Designing a nanobody against a bacterial Asp/Glu/hydantoin racemase

Target, the racemase: MGNLALIHTVPPLIEVFNKLCADLLPGVQVMHILDEPLLKIIRKNPDSKREYLVQRLKDHVLAVEETGADVALVTCSSASPFVDDIREECSIPVLKIDDAMLAEAVRRGARIGVVATNRTTLDPTRQALERLAKSMGKDIEVITVFVEDALQPLIQGEGAVHDRKVKDAVKGLFTEVDVVVLAQASMARVLDIIKRPSLNT

Starting nanobody, numbered sequentially along the chain: EVQLLESGGGLVQPGGSLRLSCAASGRLSLVYSMAWFRQAPGKERELVSEIFITGRLYYADSVKGRFTISRDNSKNTLYLQMNSLKPEDTAVYYCNALLPSKTAFESYWGQGTLVTVSS

This is the structural model for those sequences.
Amino acid sequence: MGNLALIHTVPPLIEVFNKLCADLLPGVQVMHILDEPLLKIIRKNPDSKREYLVQRLKDHVLAVEETGADVALVTCSSASPFVDDIREECSIPVLKIDDAMLAEAVRRGARIGVVATNRTTLDPTRQALERLAKSMGKDIEVITVFVEDALQPLIQGEGAVHDRKVKDAVKGLFTEVDVVVLAQASMARVLDIIKRPSLNT
Amino acid sequence: EVQLLESGGGLVQPGGSLRLSCAASGRLSLVYSMAWFRQAPGKERELVSEIFITGRLYYADSVKGRFTISRDNSKNTLYLQMNSLKPEDTAVYYCNALLPSKTAFESYWGQGTLVTVSS
Repeated sequence: MGNLALIHTVPPLIEVFNKLCADLLPGVQVMHILDEPLLKIIRKNPDSKREYLVQRLKDHVLAVEETGADVALVTCSSASPFVDDIREECSIPVLKIDDAMLAEAVRRGARIGVVATNRTTLDPTRQALERLAKSMGKDIEVITVFVEDALQPLIQGEGAVHDRKVKDAVKGLFTEVDVVVLAQASMARVLDIIKRPSLNT
Repeated sequence: EVQLLESGGGLVQPGGSLRLSCAASGRLSLVYSMAWFRQAPGKERELVSEIFITGRLYYADSVKGRFTISRDNSKNTLYLQMNSLKPEDTAVYYCNALLPSKTAFESYWGQGTLVTVSS
């Protein structure tokens, strides 16, 4: 089997992932690192502390390498930007929470639409898709769409308005793409894959 | 480091069945998923079906209900049972393994096996 290391910044995820891994990955050994201060530092001064944060995250990965971990998963989405800086320097793969869903999108289609309700997520998502496609040996085309007036209704509790605006953008985009990735606002970082419906539906 | 060898392709009449096999060898711990892709003449390679490390399954709409993916972990072999075959299913079928890597994920490919569906 394998050894999986999980790097968290919030205590409840330890029990959540223990249960998920026991249920879904029987026989995989699981280890946890919890670094609550890391998230607090990221929220305060991410740019001015970038080198410190990168080194601290790298040190966590190096520590689990010493115990024989085969893969590390960083479960904190706020730490995802720093994972890209350490991957080449670690001896084991280091995964971000979103990597699997983006890899699935690349596998499902060659023309990938990215729909976001927050403009700042478009370029990072495009870049992640392009890196994954290259590492998987696949040529892709990425088209990004910002849904300008969708975020505000969601914040105001008008989820149906938000959902309709996003759905309309997705529907229009399917004239040009095979797969759509929904890049949600950073608070929950939920990626959804919506595949192209059949031509007759 | 992962090697994949497909077998079981051939010529079959419409409505017929075939079972593809993919023998996997090499480093096989924490394989995220194994999958079947296909490429028809003049078309792009497309994902047909995928089985994930968790047991979750994926099927393309065009094969749903007709194809069944399965895995025998004791033999490190991936299978695709293809029933009710149509001429549109004619393609080279490729076995694929997706593993964690330093660039997040990396694919490994077999050499492919030809399936021809014609009367």

All structures and binding effects here are computed, not measured.

1. Would you keep Thr103Arg/Glu106Thr or drop it? Keep it; predicted binding improves. In the binder's CDR3, Thr103 only grazes the target, while the longer Arg103 rests against target Ser135. Position 106 stays marginal. Nearby, binder Ser107 and Trp109 gain hydrogen bonds to the backbone of target Ser135 and Met136, suggesting a better seated loop. This design becomes the template, the best so far and the base for further replacements.

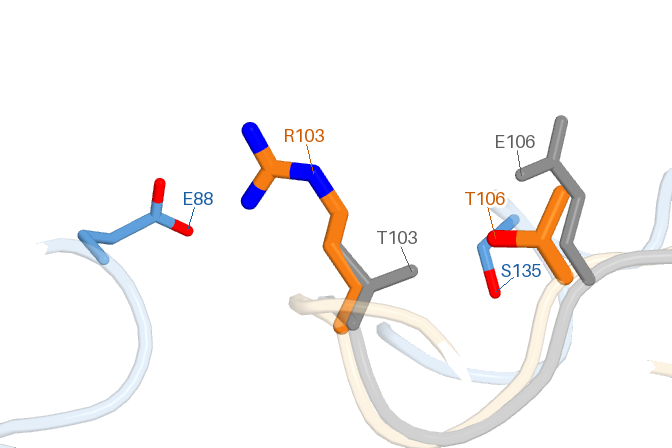
Thr103Arg/Glu106Thr near target Glu88 and Ser135, with old side chains gray, new ones orange and target residues blue. Here and below, any dashes link polar atoms that lie close in one sampled model; only those that persist from model to model count as bonds in the text.

2. Does Ser33Thr/Ile53Gln/Thr106Ser help or harm binding? It harms predicted binding badly. In CDR2, Ile53 lies against target Leu25, a hydrophobic contact that polar glutamine does not maintain. Position 33 in CDR1 still just brushes target Arg107, and Ser106 drifts out of touch. Binder Leu30 also loses its contacts with target Gly2, Val28 and Val71, so weakened hydrophobic packing is a likely cause.

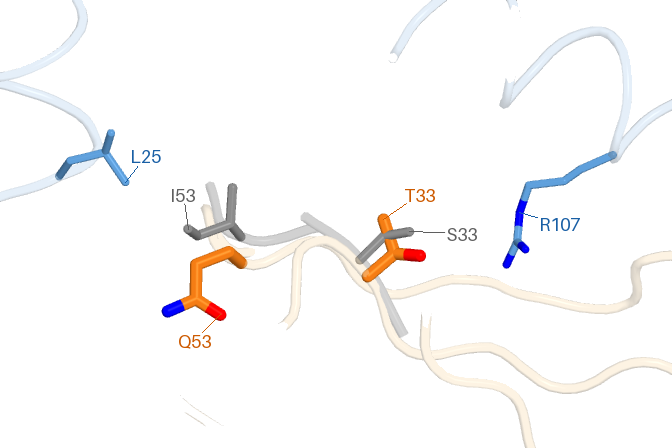
Ile53Gln and Ser33Thr with target Leu25 and Arg107.

3. In the model, does Leu30Gln/Ala104Trp/Ser107Gln tighten or loosen the complex? It loosens it greatly, leaving no reliable pose. In the template, CDR1's Leu30 covers two target valines, CDR3's small Ala104 fits against target Asp99, and Ser107 meets target Ser135 and Met136. A polar amide on the valines or a bulky ring in the alanine's place could each be costly.

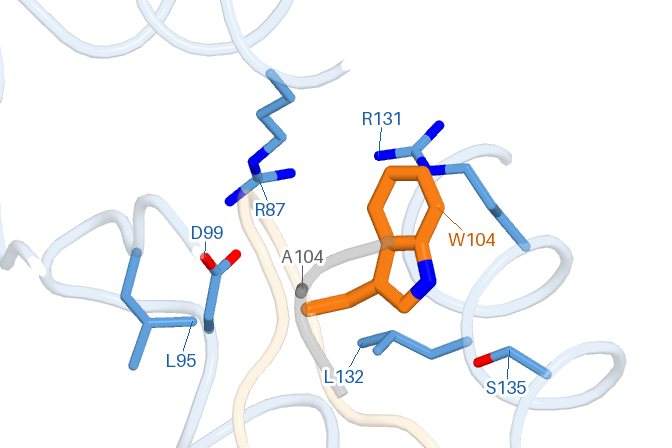
Ala104Trp, with the variant laid onto the earlier design's pose, near target Leu95, Asp99, Leu132 and Ser135.

4. Relative to the template, is Tyr32Arg/Arg56Asp/Ser101Arg a tighter or a looser binder? Much looser, by prediction, and its placement is uncertain. Target Glu104 normally has a hydrogen bond with CDR1's Tyr32 and a salt bridge with CDR2's Arg56. This design removes the tyrosine and reverses the charge at 56, which may turn attraction into repulsion. CDR3's Ser101 has little contact to lose.

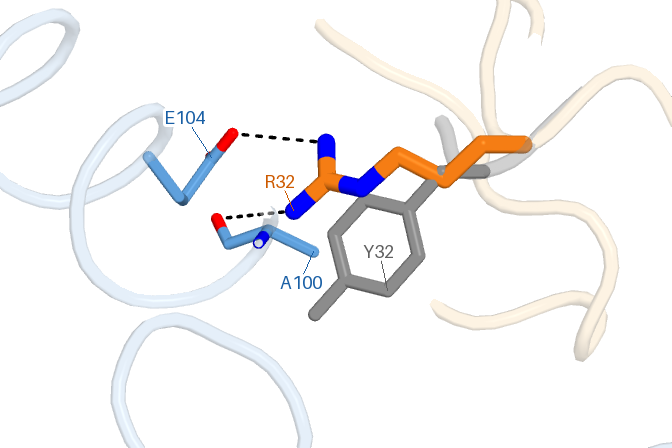
Tyr32Arg beside target Ala100 and Glu104.

5. Is Phe52Tyr/Lys102Ile beneficial, detrimental or neutral? Detrimental, in the prediction. CDR2's Tyr52 keeps the ring against target Glu104 and adds a hydrogen bond to target Arg108. In CDR3, however, isoleucine cannot make Lys102's hydrogen bond to the backbone of target Cys90, and it only skims that loop. Binder residues 104, 105 and 107 each lose a contact too, hinting that the lysine helps hold CDR3 in place.

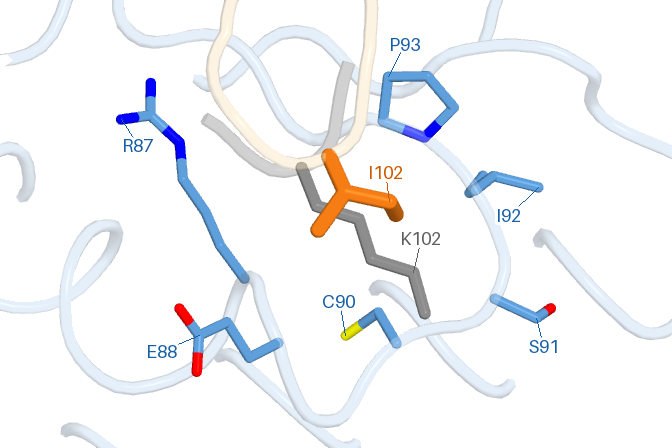
Lys102Ile beside target Cys90, Ser91, Ile92 and Pro93.

6. How does Tyr32Glu/Glu50Asp affect recognition of the target? Predicted recognition suffers severely. Glu32 gives up the tyrosine's hydrogen bond to target Glu104 and most of its contact with target Ala100, and it brings negative charge toward an acid. In CDR2, the shorter Asp50 keeps the salt bridge to target Arg107 but no longer lies along that side chain. The two hydrogen bonds gained in design 1 also disappear.

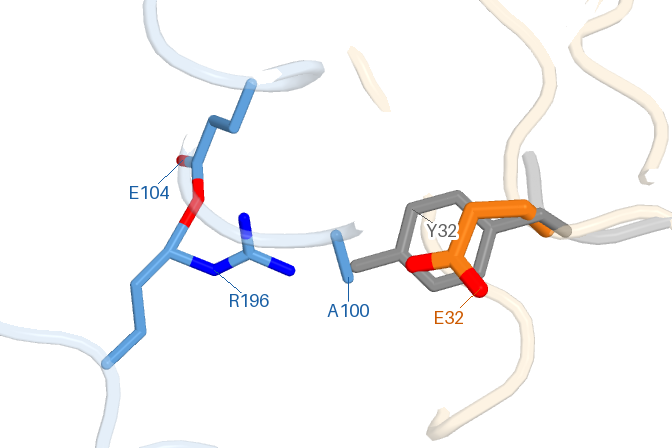
Tyr32Glu near target Ala100 and Glu104.

7. Is Phe105Met/Ser107Val one to keep or to drop? Drop it; predicted binding falls sharply, with no dependable pose. CDR3's Phe105 nestles among target Leu95, Asp99, Ala100, Ala103 and Leu132, and flexible methionine may fill that space less well than a flat ring. Branched valine could also disturb the backbone hydrogen bond from binder position 107 to target Ser135. The two effects cannot be separated.

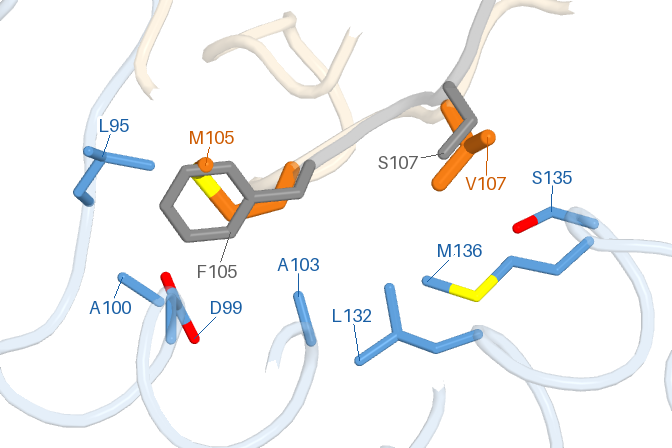
Phe105Met/Ser107Val among target Leu95, Ala100, Leu132, Ser135 and Met136.

8. Plainly put, does Leu30Phe/Asn96Asp help or harm? It helps predicted binding. Phe30 keeps leucine's contacts with target Gly2, Val28 and Val71 and extends to Asn3, Leu4 and Asp70. At the base of CDR3, Asp96 turns a hydrogen bond with target Arg107 into a salt bridge. Broader packing and a matching charge are both plausible contributors, and the pair is carried into the new template.

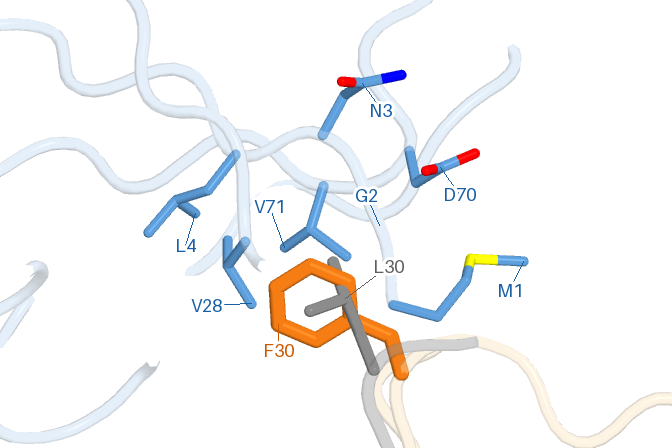
Leu30Phe against target Gly2, Asn3, Leu4, Val28, Asp70 and Val71.

9. Does Phe30Met/Tyr58Gly/Asp96Ala tighten or loosen the modelled complex? It loosens it drastically, and no trustworthy pose remains. The design removes the broad ring at 30, the CDR2 tyrosine that leans on target Arg108, and one of the acids paired with target Arg107. Any of these losses could account for the result.

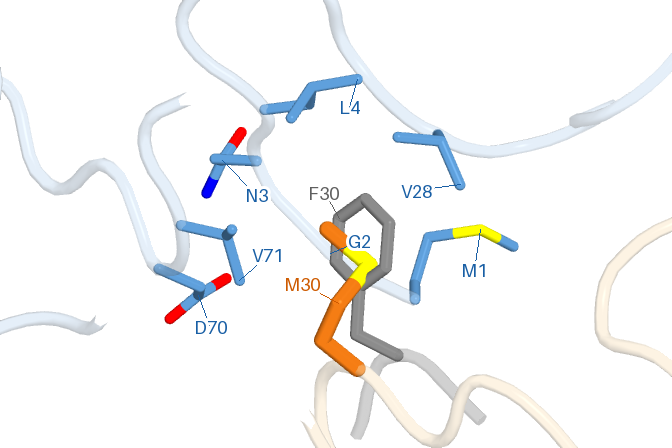
Phe30Met near target Leu4, Val28 and Val71.

10. Compared with the template, does Phe52Tyr/Ile53Leu/Ser107Asn bind more tightly or more loosely? More tightly, the model predicts. Tyr52 again hydrogen-bonds to target Arg108, Leu53 preserves the contact with target Leu25, and binder Tyr32 settles against target Glu104. Asn107 still touches target Met136, although binder Leu98 and Trp109 lose their contacts there and the backbone bond to target Ser135 goes. All three replacements enter the template. Since Tyr52 appears here too, Lys102Ile looks the likelier problem in design 5.

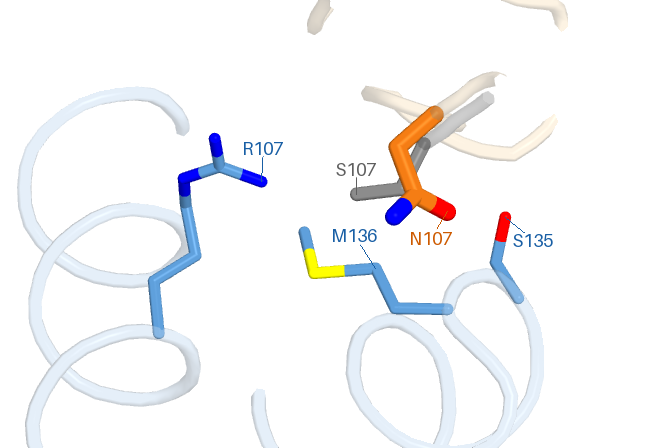
Ser107Asn near target Arg107, Ser135 and Met136.

11. Would you call Leu53Ile/Tyr58Arg beneficial, detrimental or neutral? Strongly detrimental to predicted binding. Ile53 still meets target Leu25, as in earlier templates, so suspicion falls on Arg58. It touches target Arg108 as the tyrosine did, but now sets one positive charge beside another. Framework Leu47 loses contact with target Arg107, and gains at binder Ser33, Glu50 and Leu98 do not compensate.

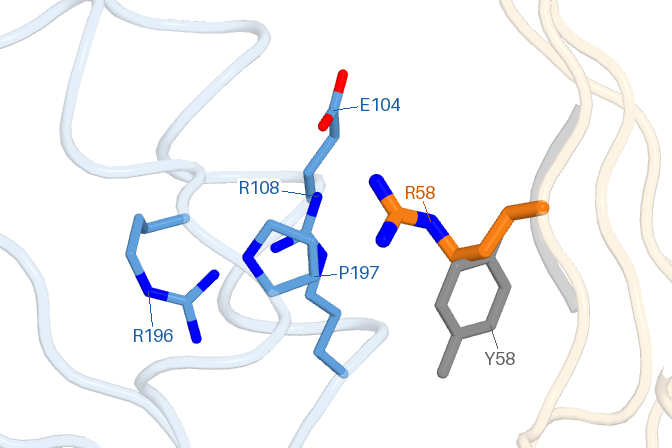
Tyr58Arg near target Glu104 and Arg108.

12. What does Glu50Asp/Asp96Gly do to recognition? Predicted recognition suffers greatly. The template holds target Arg107 with two acids. Asp50 retains its salt bridge, but Gly96 has no side chain to supply the other. New hydrogen bonds from binder Ser33 and Asn107 to that arginine seem a poor substitute, and binder Phe105 slips off target Leu132. The shorter acid at 50, shared with design 6, may also contribute.

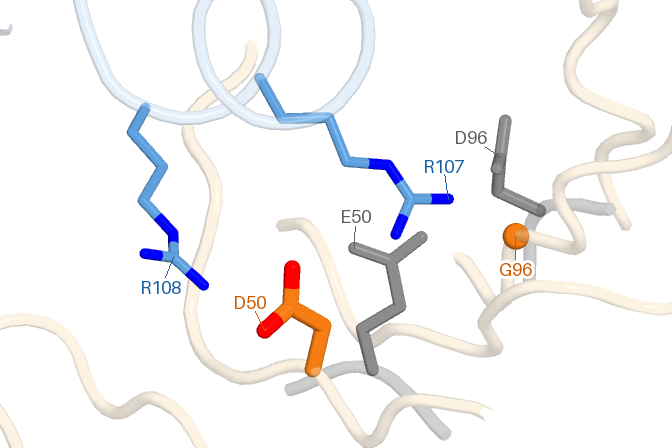
Glu50Asp/Asp96Gly with target Arg107 and Arg108.

13. Should we keep Glu50Tyr/Leu53Lys or drop it? Drop it; predicted binding is far weaker and the pose is unresolved. Tyrosine takes away Glu50's charge pairing with target Arg107, while lysine puts a charge where Leu53 meets target Leu25. Both CDR2 replacements appear mismatched to their partners.

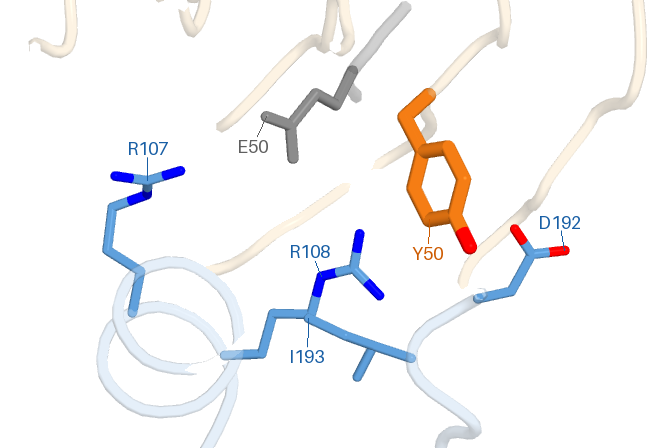
Glu50Tyr near target Arg107 and Arg108.

14. Is Phe30Tyr/Pro100Gly a help or a harm? A large harm, according to the model, which cannot place the binder convincingly. CDR3's Pro100 sits against target Val71, Pro93 and Leu95; glycine removes that surface and probably makes the loop floppier. Tyrosine adds a hydroxyl that may not suit the mostly hydrophobic site of Phe30, though it is never tested alone.

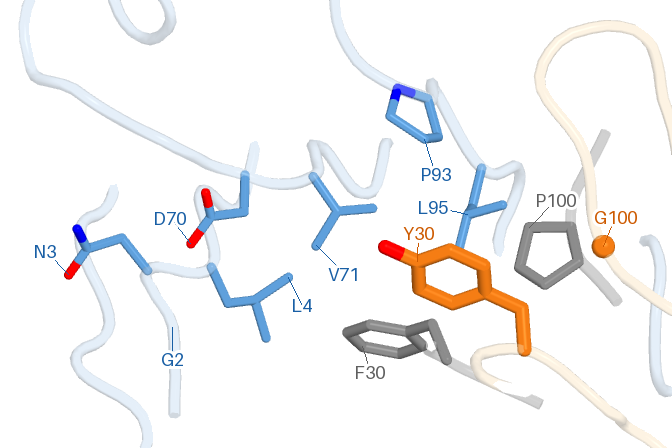
Phe30Tyr/Pro100Gly near target Leu4, Val71, Pro93 and Leu95.

15. Does the computed complex tighten or loosen with Ala104Arg/Asn107Asp? It loosens markedly, with no clear binding position. Arginine might seem a natural partner for target Asp99, but like the tryptophan in design 3 it is far larger than Ala104, so space may be the limit. Asp107 also introduces a charge beside hydrophobic target Met136.

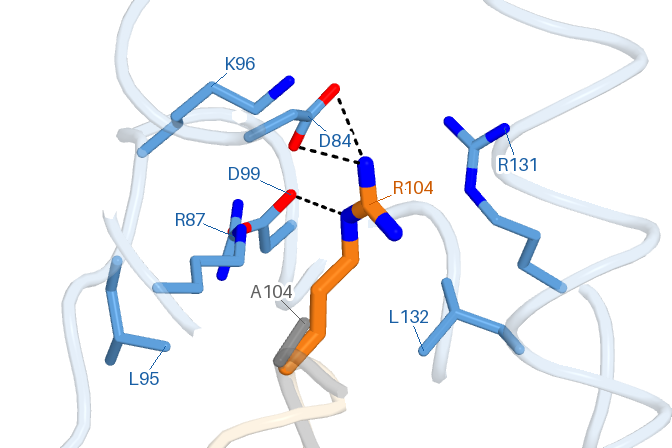
Ala104Arg near target Arg87, Leu95, Asp99 and Arg131.

16. Next to the template, is Ser29Gly/Tyr58Phe/Asn107His tighter or looser? Far looser in the prediction, without a credible pose. CDR1's Ser29 has no stable target contact, Phe58 keeps a ring that could meet target Arg108, and His107 adds modest bulk by target Met136. The template's contacts do not explain so large a drop.

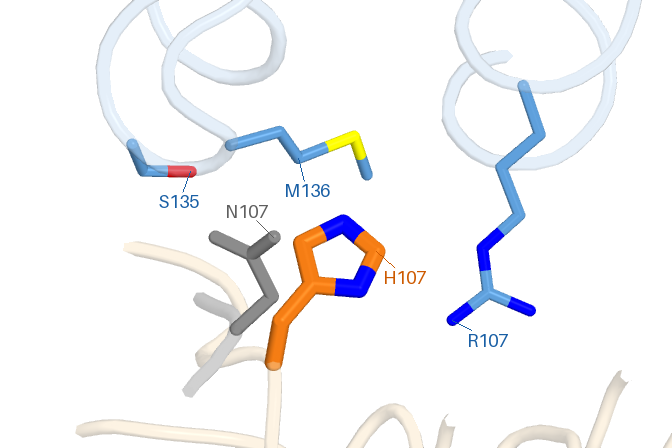
Asn107His near target Arg107, Ser135 and Met136.

17. Which word fits Ser33Arg/Tyr58Gln: beneficial, detrimental or neutral? Detrimental, by a wide predicted margin. Ser33 only brushes target Arg107, whereas Arg33 touches target Met136 and hydrogen-bonds to its backbone. Gln58 trades the tyrosine's contact with target Arg108 for a hydrogen bond to target Lys138. The whole binder shifts, and its Tyr32 leaves target Ala100 and Glu104, so the new contacts seem to cost more than they return.

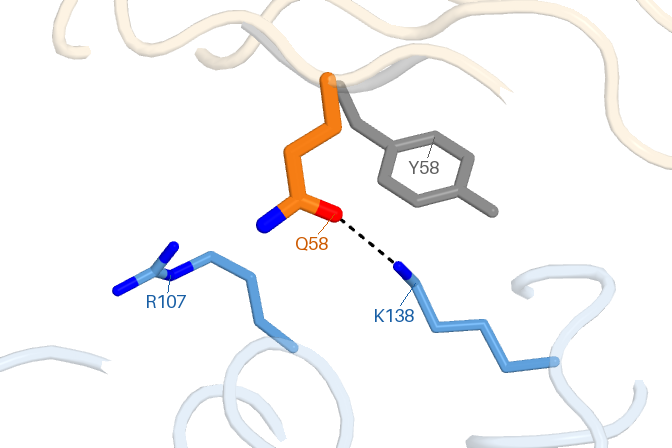
Tyr58Gln, with the old binder laid onto the new pose, near target Arg107 and Lys138.

The best design overall is design 10, which carries Leu30Phe/Phe52Tyr/Ile53Leu/Asn96Asp/Thr103Arg/Glu106Thr/Ser107Asn. It has a confidently modelled interface and is predicted to bind far better than the starting nanobody.

Its sequence: EVQLLESGGGLVQPGGSLRLSCAASGRLSFVYSMAWFRQAPGKERELVSEIYLTGRLYYADSVKGRFTISRDNSKNTLYLQMNSLKPEDTAVYYCDALLPSKRAFTNYWGQGTLVTVSS

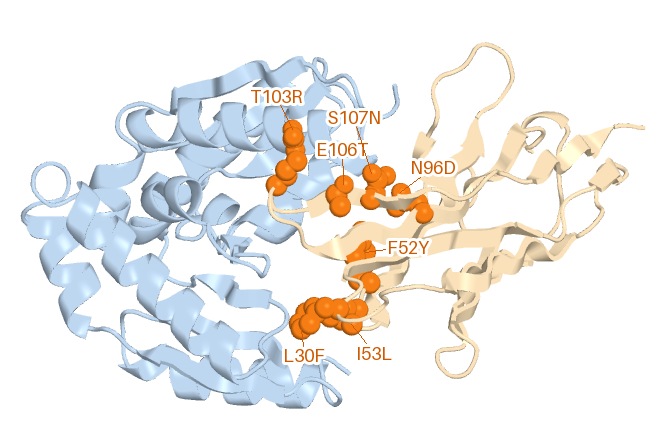
The whole final complex, with the target pale blue, the binder pale orange and side chains that differ from the start as orange spheres.

So what does this target want from a binder? Replacements always came in groups, so the lessons for single positions are inferences. Along the target helix bearing Glu104, Arg107 and Arg108, the predictions favor matched charges and aromatic rings. Binder Glu50 and Asp96 pair with Arg107, supported by framework Phe37 and Leu47. Binder Tyr32 and Arg56 engage Glu104, and Tyr52 and Tyr58 meet Arg108.

Elsewhere they favor well-fitted hydrophobic side chains: phenylalanine at binder position 30 over target Val28 and Val71, leucine or isoleucine at 53 against target Leu25, proline at 100, and phenylalanine at 105 between target Leu95 and Leu132. The rest of CDR3 does best with lysine at 102 to reach the target backbone, a small alanine at 104, and Arg103 and Asn107 beside target Ser135 and Met136.

The predictions argue against polar side chains at 30 or 53, bulk at 104, acids facing target Glu104, added positive charge beside target Arg108, and giving up either acid at target Arg107.